The target is a winged helix DNA-binding protein from Acidobacteriota, possibly a single domain of it.

Target sequence: MPDTLTQASLGTLAAAVRRRLKHVVGARLVPFSLTIQQAWVMLVLLEQGPSSLHPLAQQVWMDDPTASRVVKAMVGRGLLRTQPDPRHGRRILISLTPEALPMAQGVQQIVAGIRASLVQGLSPAQQELLREGLLSMIANLDEMSADSADPAAAAS

Starting minibinder sequence: SEKEATIARVNAFVEEYYRENMGPDDTPDDLIYIAVAILHHYGDPAGRRTQEEIRAEFDEWLAARGETPETLEDVLVLFRQFTREFVERYLGQ

All structures and binding effects described here came from computer prediction, not from experiment.

## Candidate 1: D25T+H41M

In the starting binder, loop residue Asp25 grazed the target's Arg19, while His41 on helix 2 rested against the target's Val30 and Pro31. The candidate was a poorer predicted binder, so the starting design remained the current lead. Thr25 and Met41 kept much the same contacts, which left the decline unexplained. A flexible chain may have suited the Val30/Pro31 surface less than a flat ring.

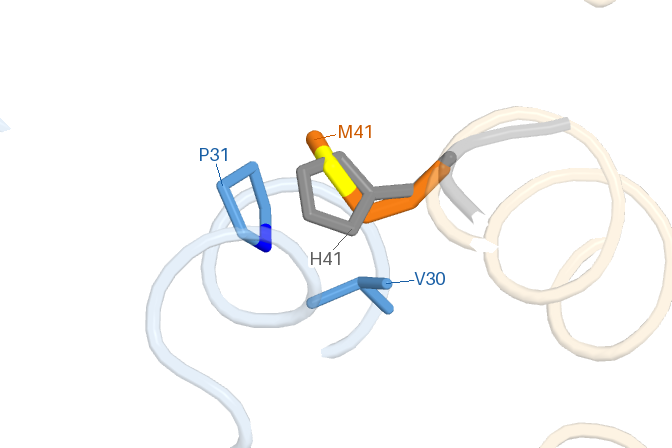
H41M beside target Val30 and Pro31, with the old side chain in gray, the new one in orange and target residues in blue. Dashes in these pictures mark polar contacts in a single prediction; the text goes by what most predictions agree on, which may be fewer bonds.

## Candidate 2: A37V+F86Y

Binder Ala37, on helix 2, touched target Ala27, whereas Phe86 on helix 4 had no stable contact with the target. This pair was superior by the score and became the current lead. Val37 reached both Ala27 and Val30 of the target, and Tyr86 stayed out of contact. Fuller coverage of a nonpolar patch was the likelier explanation, although the mutations were not tested separately.

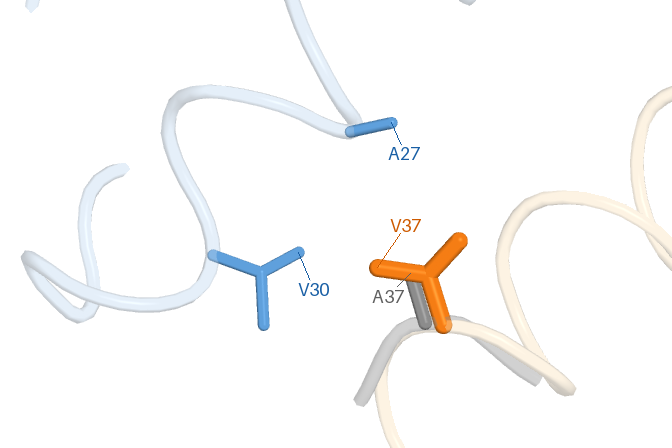
A37V with target Ala27 and Val30.

## Candidate 3: F13M+M22F

Phe13, on the binder's first helix, lay against target Val30, Ser33 and Leu34, and loop residue Met22 lay against target His23. Predicted binding was essentially unchanged, and neither mutation was kept. Met13 only brushed Val30 and Ser33, while Phe22 retained the His23 contact. Binder Tyr42 newly packed against Val30, perhaps offsetting the looser fit at position 13.

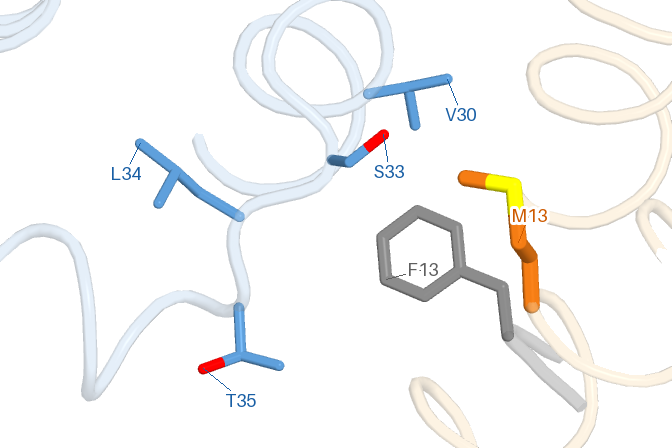
F13M with target Val30, Ser33, Leu34 and Thr35.

## Candidate 4: D26W+H41Y

The binder's loop residue Asp26 formed a salt bridge with target Lys22 and a hydrogen bond with His23; binder His41 covered target Val30 and Pro31. The result was a better predicted binder, and both mutations were carried forward.

Trp26 packed against target Lys22 and Ile36, and Tyr41 covered the same pair as histidine had. Binder Tyr17 also left target His23 and Gly26, gaining contact with Thr35 and a hydrogen bond to the Ile36 backbone. Exposed salt bridges compete with water, so burying nonpolar surface under larger rings may have been a good trade, though neither ring could be credited alone.

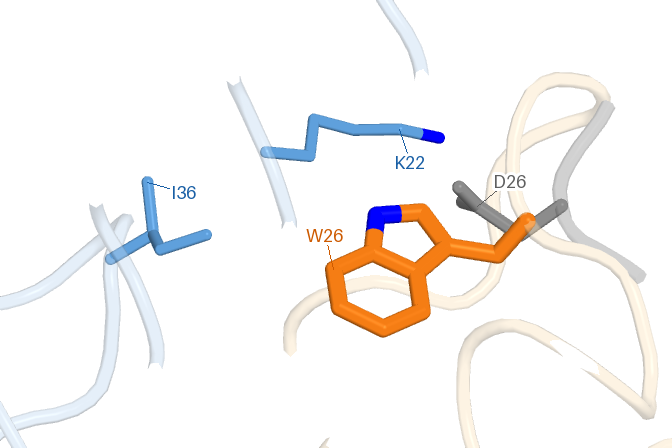
D26W with target Lys22 and Ile36, the old binder laid onto the new pose.

## Candidate 5: R9S+D30L

Arg9 on binder helix 1 hydrogen-bonded to target Ser33. Asp30 on helix 2 touched target Arg19, paired with the charge of Lys22 and hydrogen-bonded to His23. By the score, the candidate was far inferior and was dropped. No reliable binding pose emerged. Serine was probably too short to replace arginine, and leucine offered no charge to a basic patch, so either could have contributed.

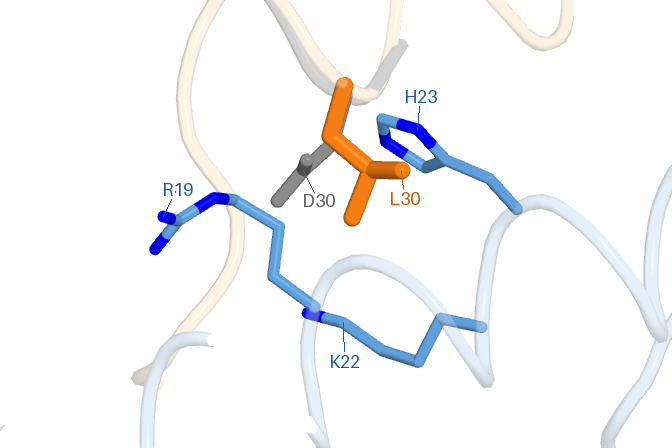
D30L with target Arg19, Lys22 and His23, the variant laid onto the earlier design's pose.

## Candidate 6: Y17N+R19E

On binder helix 1, Tyr17 packed against target Thr35 and Ile36 and hydrogen-bonded to the Ile36 backbone. The binder's own Arg19 made a backbone hydrogen bond with target Arg69. These mutations gave a poorer predicted binder and were not kept. Asn17 only skimmed Thr35, and Glu19 scarcely met Arg69 despite its opposite charge. Losing the tyrosine's reach and broad face was a plausible cause.

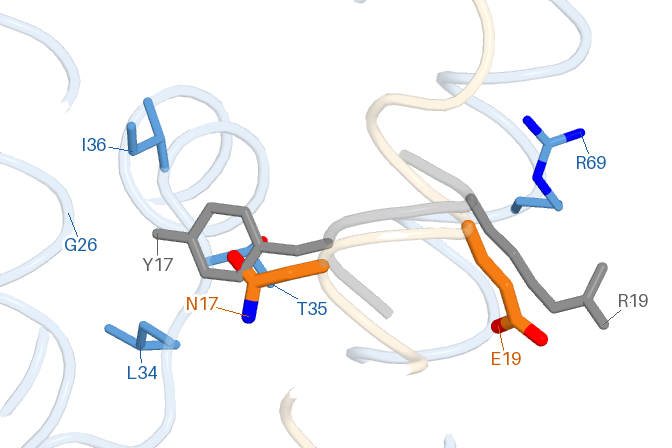
Y17N+R19E with target Gly26, Leu34, Thr35, Ile36 and Arg69.

## Candidate 7: N21D+P69V

Both positions lay in binder loops, where Asn21 brushed target Gln37 and Pro69 made no lasting target contact. The candidate proved superior by the score and took over as the current lead. The contacts did not explain why: Asp21 still only brushed Gln37, Val69 stayed clear, and binder Asp25 and Asp30 each lost an interaction with target Lys22. Added negative charge near a basic surface, or a change in loop shape, may have helped.

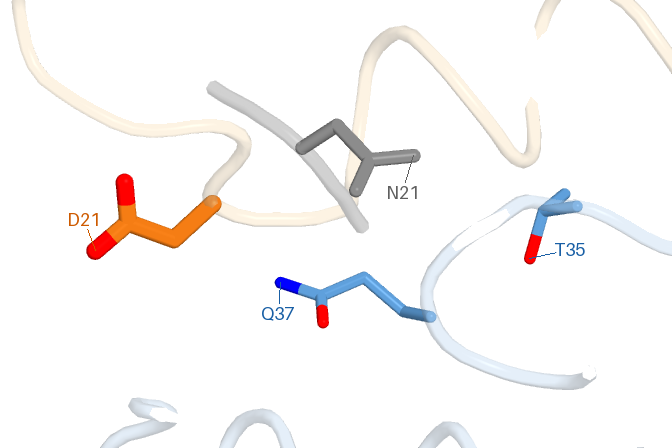
N21D with target Thr35 and Gln37.

## Candidate 8: R19D+Y42W

Binder Arg19 now just grazed target Arg69. Tyr42, on helix 2, packed against target Val30 and hydrogen-bonded to both its backbone and Ser33. A poorer predicted binder resulted, leaving the current lead in place. Asp19 made a backbone hydrogen bond with Arg69, but Trp42 sat only loosely against Val30, Pro31 and Ser33. The bulkier ring, lacking a hydroxyl, apparently could not reproduce tyrosine's bonding.

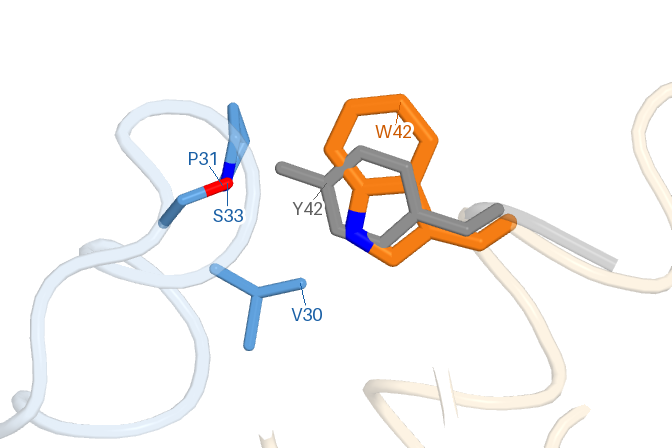
Y42W with target Val30, Pro31 and Ser33.

## Candidate 9: R9K+E20D

Binder Arg9 hydrogen-bonded to target Ser33, and loop residue Glu20 hydrogen-bonded to target Thr35 while touching Val70. The candidate was level with the current lead by the score and was not adopted. Lys9 preserved the Ser33 bond, and Asp20 stayed on Val70 but exchanged Thr35 for a salt bridge with target Arg69. Both mutations conserved charge and kept a polar partner, which probably explained the tolerance.

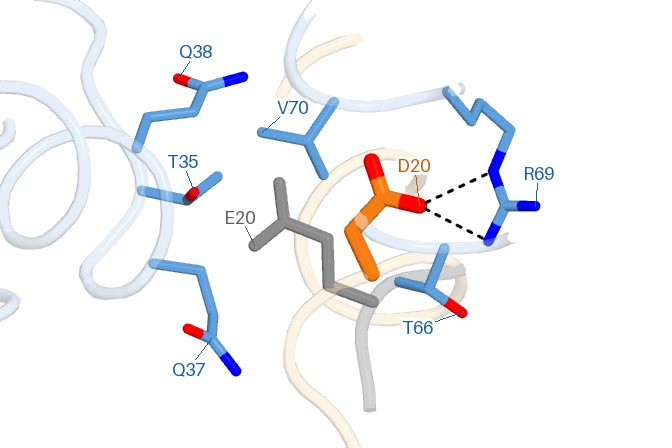
E20D with target Thr35, Gln37, Gln38, Thr66, Arg69 and Val70.

## Candidate 10: D30E+Y41N

Binder Asp30 now formed a salt bridge with target Arg19 and a hydrogen bond with His23, while binder Tyr41 covered target Val30 and Pro31. This was a much poorer predicted binder and was discarded.

Glu30 formed salt bridges with both Arg19 and Lys22 but lost the His23 hydrogen bond, and Asn41 no longer reached Pro31. Binder Tyr17 also lost its bond to the target's Ile36 backbone. An extra salt bridge seemed a poor substitute for precise hydrogen bonding and ring packing.

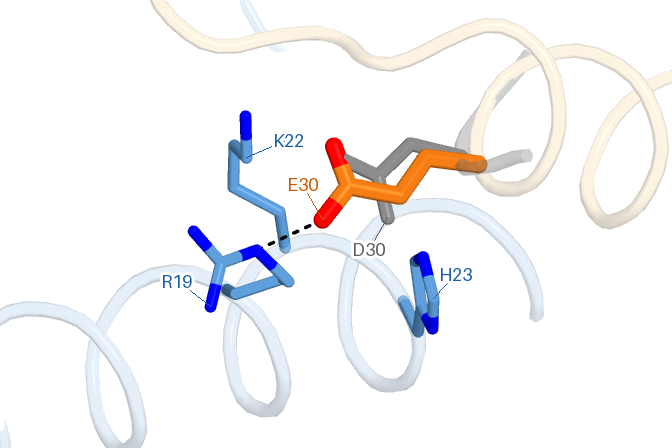
D30E with target Arg19, Lys22 and His23.

## Candidate 11: E20R+D21E

In the loop after binder helix 1, Glu20 contacted target Thr35 and Val70, and Asp21 lightly touched Gln37. The pair was far inferior by the score and was set aside. The pose shifted, with Arg20 making only a backbone hydrogen bond to Gln37 and Glu21 engaging target Thr35, Ile36 and Gln37. Binder Tyr42 lost its packing against target Val30. A positive charge near target Arg69 may have been unfavorable, as may the rearrangement around the longer Glu21.

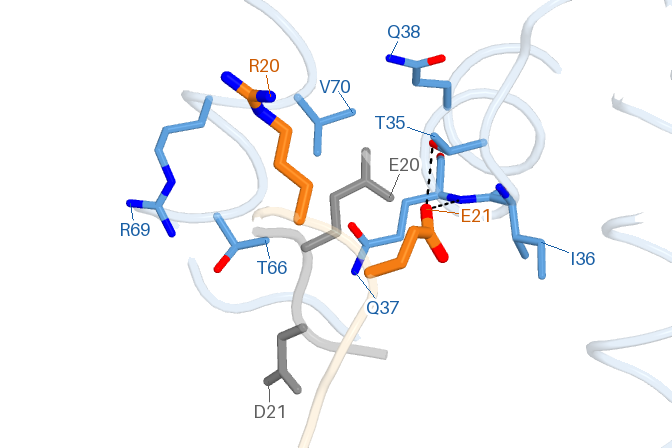
E20R+D21E with target Thr35, Ile36, Gln37, Gln38, Thr66, Arg69 and Val70.

## Candidate 12: E16S+Y42Q

Glu16 on binder helix 1 hydrogen-bonded to target Gln38, and binder Tyr42 engaged target Val30 and Ser33. The combination made a poorer predicted binder, so the current lead stood. Ser16 lost Gln38 and merely brushed Thr35. Gln42 kept the Ser33 bond but lost both interactions with Val30, suggesting that a polar tip supplied only part of what tyrosine offered.

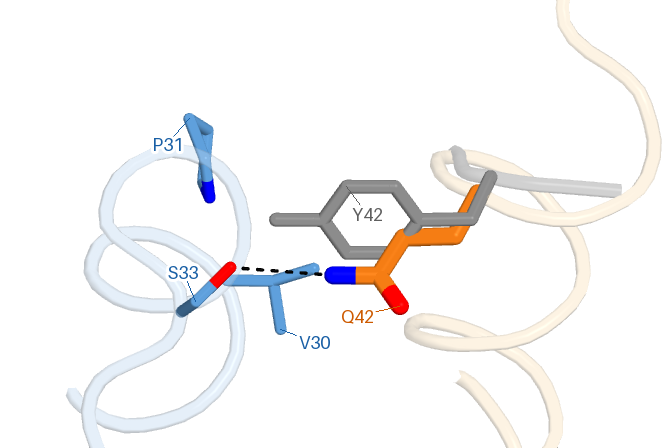
Y42Q with target Val30, Pro31 and Ser33.

## Candidate 13: D25S+D30L

Binder Asp25 now formed salt bridges with target Arg18 and Lys22, alongside binder Asp30's interactions with target Arg19 and His23. The candidate ranked far inferior by the score and was rejected. As in candidate 5, no dependable pose was found. The shared D30L mutation implicated Asp30, although this time the basic patch had lost both acidic partners.

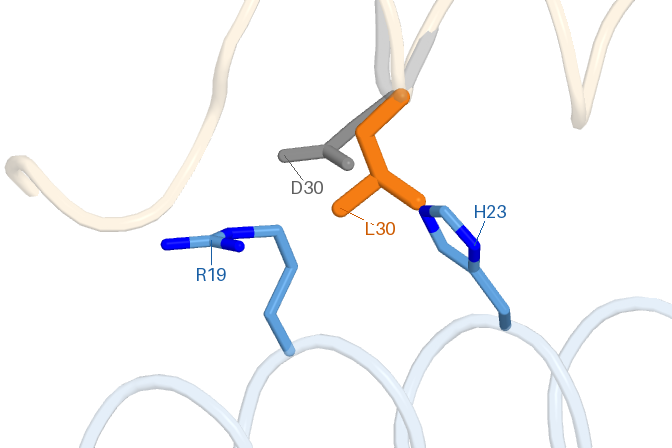
D30L with target Arg19 and His23, the variant laid onto the earlier design's pose.

## Candidate 14: Y41G+Y42Q

These neighboring tyrosines on binder helix 2 together covered target Val30, Pro31 and Ser33. Replacing them gave a much poorer predicted binder, which was not retained. Gly41 made no stable contact, and binder Ile38 lost its packing against Val30. Gln42 held both hydrogen bonds, to Ser33 and the Val30 backbone, so the missing nonpolar packing was the likelier problem. Glycine may also have weakened the helix.

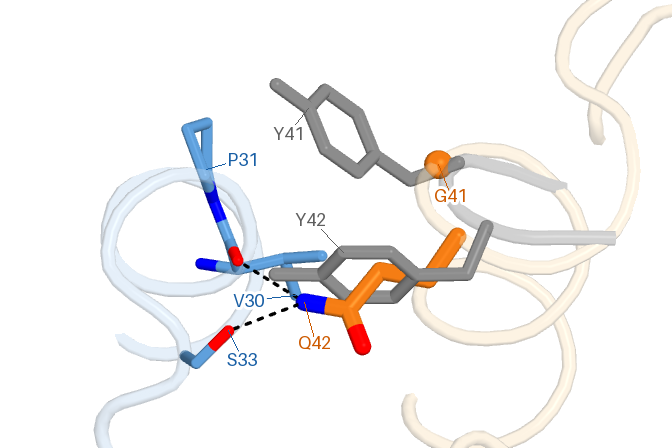
Y41G+Y42Q with target Val30, Pro31 and Ser33.

## Candidate 15: M22Y+Y33A

Binder Met22 no longer had a stable target contact, while Tyr33 on helix 2 leaned on target His23. The candidate was a comparable predicted binder, and the current lead was kept. Tyr22 made backbone-mediated hydrogen bonds with target Lys22 and Gln37 and packed against Ile36 and Gln37, whereas Ala33 hardly reached His23. Either the gain and loss canceled, or neither position mattered much.

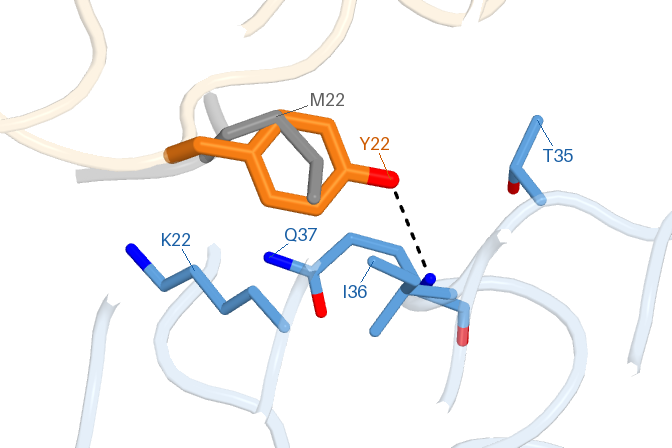
M22Y with target Lys22, Thr35, Ile36 and Gln37.

## Candidate 16: R9L+I38V

Binder Arg9 supplied a hydrogen bond to target Ser33, and Ile38 on helix 2 packed against target Val30. This pair was far inferior by the score and went no further. Leu9 lost steady contact with the target. Val38 still touched Val30, but binder Tyr42 no longer packed there, and binder Tyr17 lost its bond to target Ile36. Together with candidates 5 and 9, this suggested that position 9 needed a long, basic hydrogen-bond donor, though the smaller Val38 may have contributed.

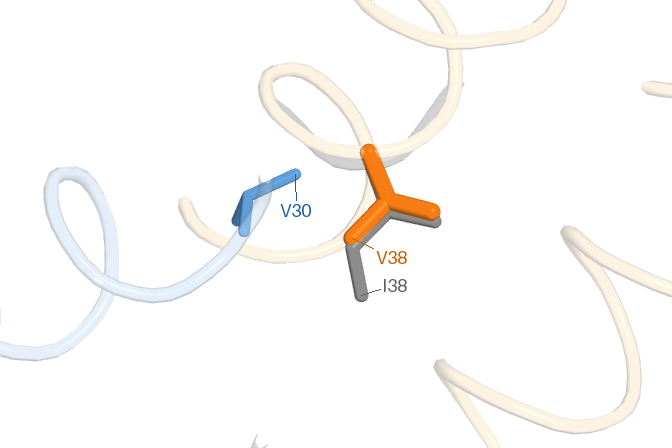
I38V with target Val30.

## Candidate 17: Y17R+Y33R

Binder Tyr17 lay against target Thr35 and Ile36, bonding to the latter's backbone, and binder Tyr33 rested on target His23. The outcome was a much poorer predicted binder, and neither arginine was kept.

Arg17 left Ile36 and hydrogen-bonded to the backbones of target Gly26 and Leu34. Arg33 bonded to His23, while binder Asp30 lost its own bond to that residue. Since alanine had been tolerated at position 33, the cause was more likely the loss of Tyr17 or the added positive charge near a basic helix.

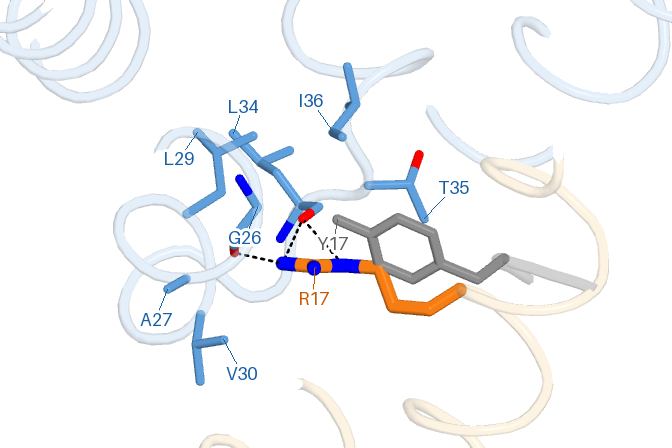
Y17R with target Gly26, Ala27, Leu29, Val30, Leu34, Thr35 and Ile36.

## Candidate 18: W26Q+I38Y

Binder Trp26 packed against target Lys22, and binder Ile38 against target Val30. The candidate was inferior by the score and was not adopted. Gln26 and Tyr38 kept those contacts and added hydrogen bonds to Lys22 and Ser33, respectively. However, binder Phe13 lost target Val30 and Thr35, and binder Tyr17 also lost Thr35. The bulky Tyr38 may have crowded helix 1, and glutamine offered less nonpolar surface than tryptophan.

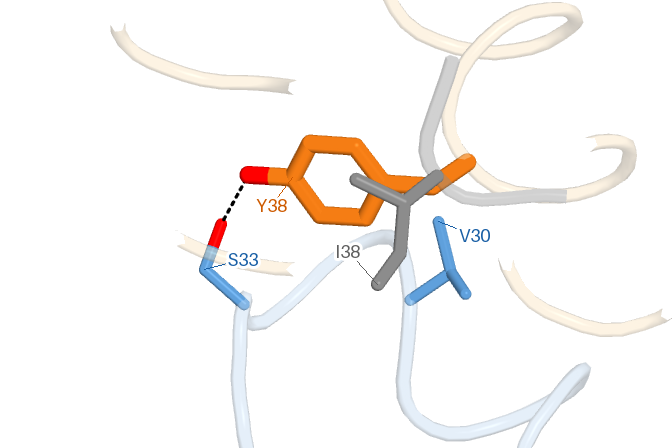
I38Y with target Val30 and Ser33.

## The final design and the target's preferences

Candidate 7 was the best overall, carrying N21D+D26W+A37V+H41Y+P69V+F86Y. It was a far better predicted binder than the starting design, and its interface was modeled with confidence.

Final sequence: SEKEATIARVNAFVEEYYREDMGPDWTPDDLIYIAVVILHYYGDPAGRRTQEEIRAEFDEWLAARGETVETLEDVLVLFRQFTREYVERYLGQ

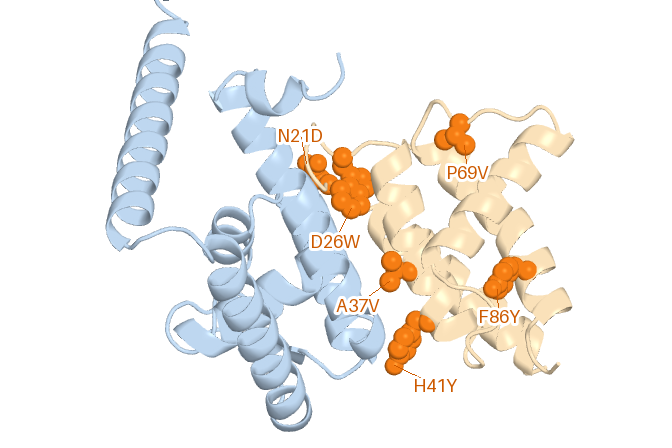
The final complex, with the target in pale blue, the binder in pale orange and side chains that differ from the start as orange spheres.

Because mutations came in pairs, preferences at single positions remained inferences. Over the target's nonpolar Ala27, Val30 and Pro31, the predictions favored close packing from binder Val37, Ile38 and Tyr41, with Phe13 alongside, where methionine was tolerated. At the target's Val30–Ile36 stretch they favored binder Tyr42 and Tyr17, each combining a ring with hydrogen bonding, and arginine or lysine at position 9 to reach target Ser33.

Facing the target's Arg18, Arg19, Lys22 and His23, the predictions favored aspartate at binder positions 25 and especially 30, with Trp26 against Lys22. They also favored keeping binder Glu16 near target Gln38 and an acidic residue at position 20 near target Thr35 and Arg69. Binder positions 22 and 33 appeared more forgiving.

The predictions argued against removing or lengthening Asp30, replacing the tyrosines at 17, 41 and 42, resizing Ile38, or adding arginines near the target's basic residues. New hydrogen bonds and salt bridges did not reliably improve predicted binding when they came at the expense of existing packing.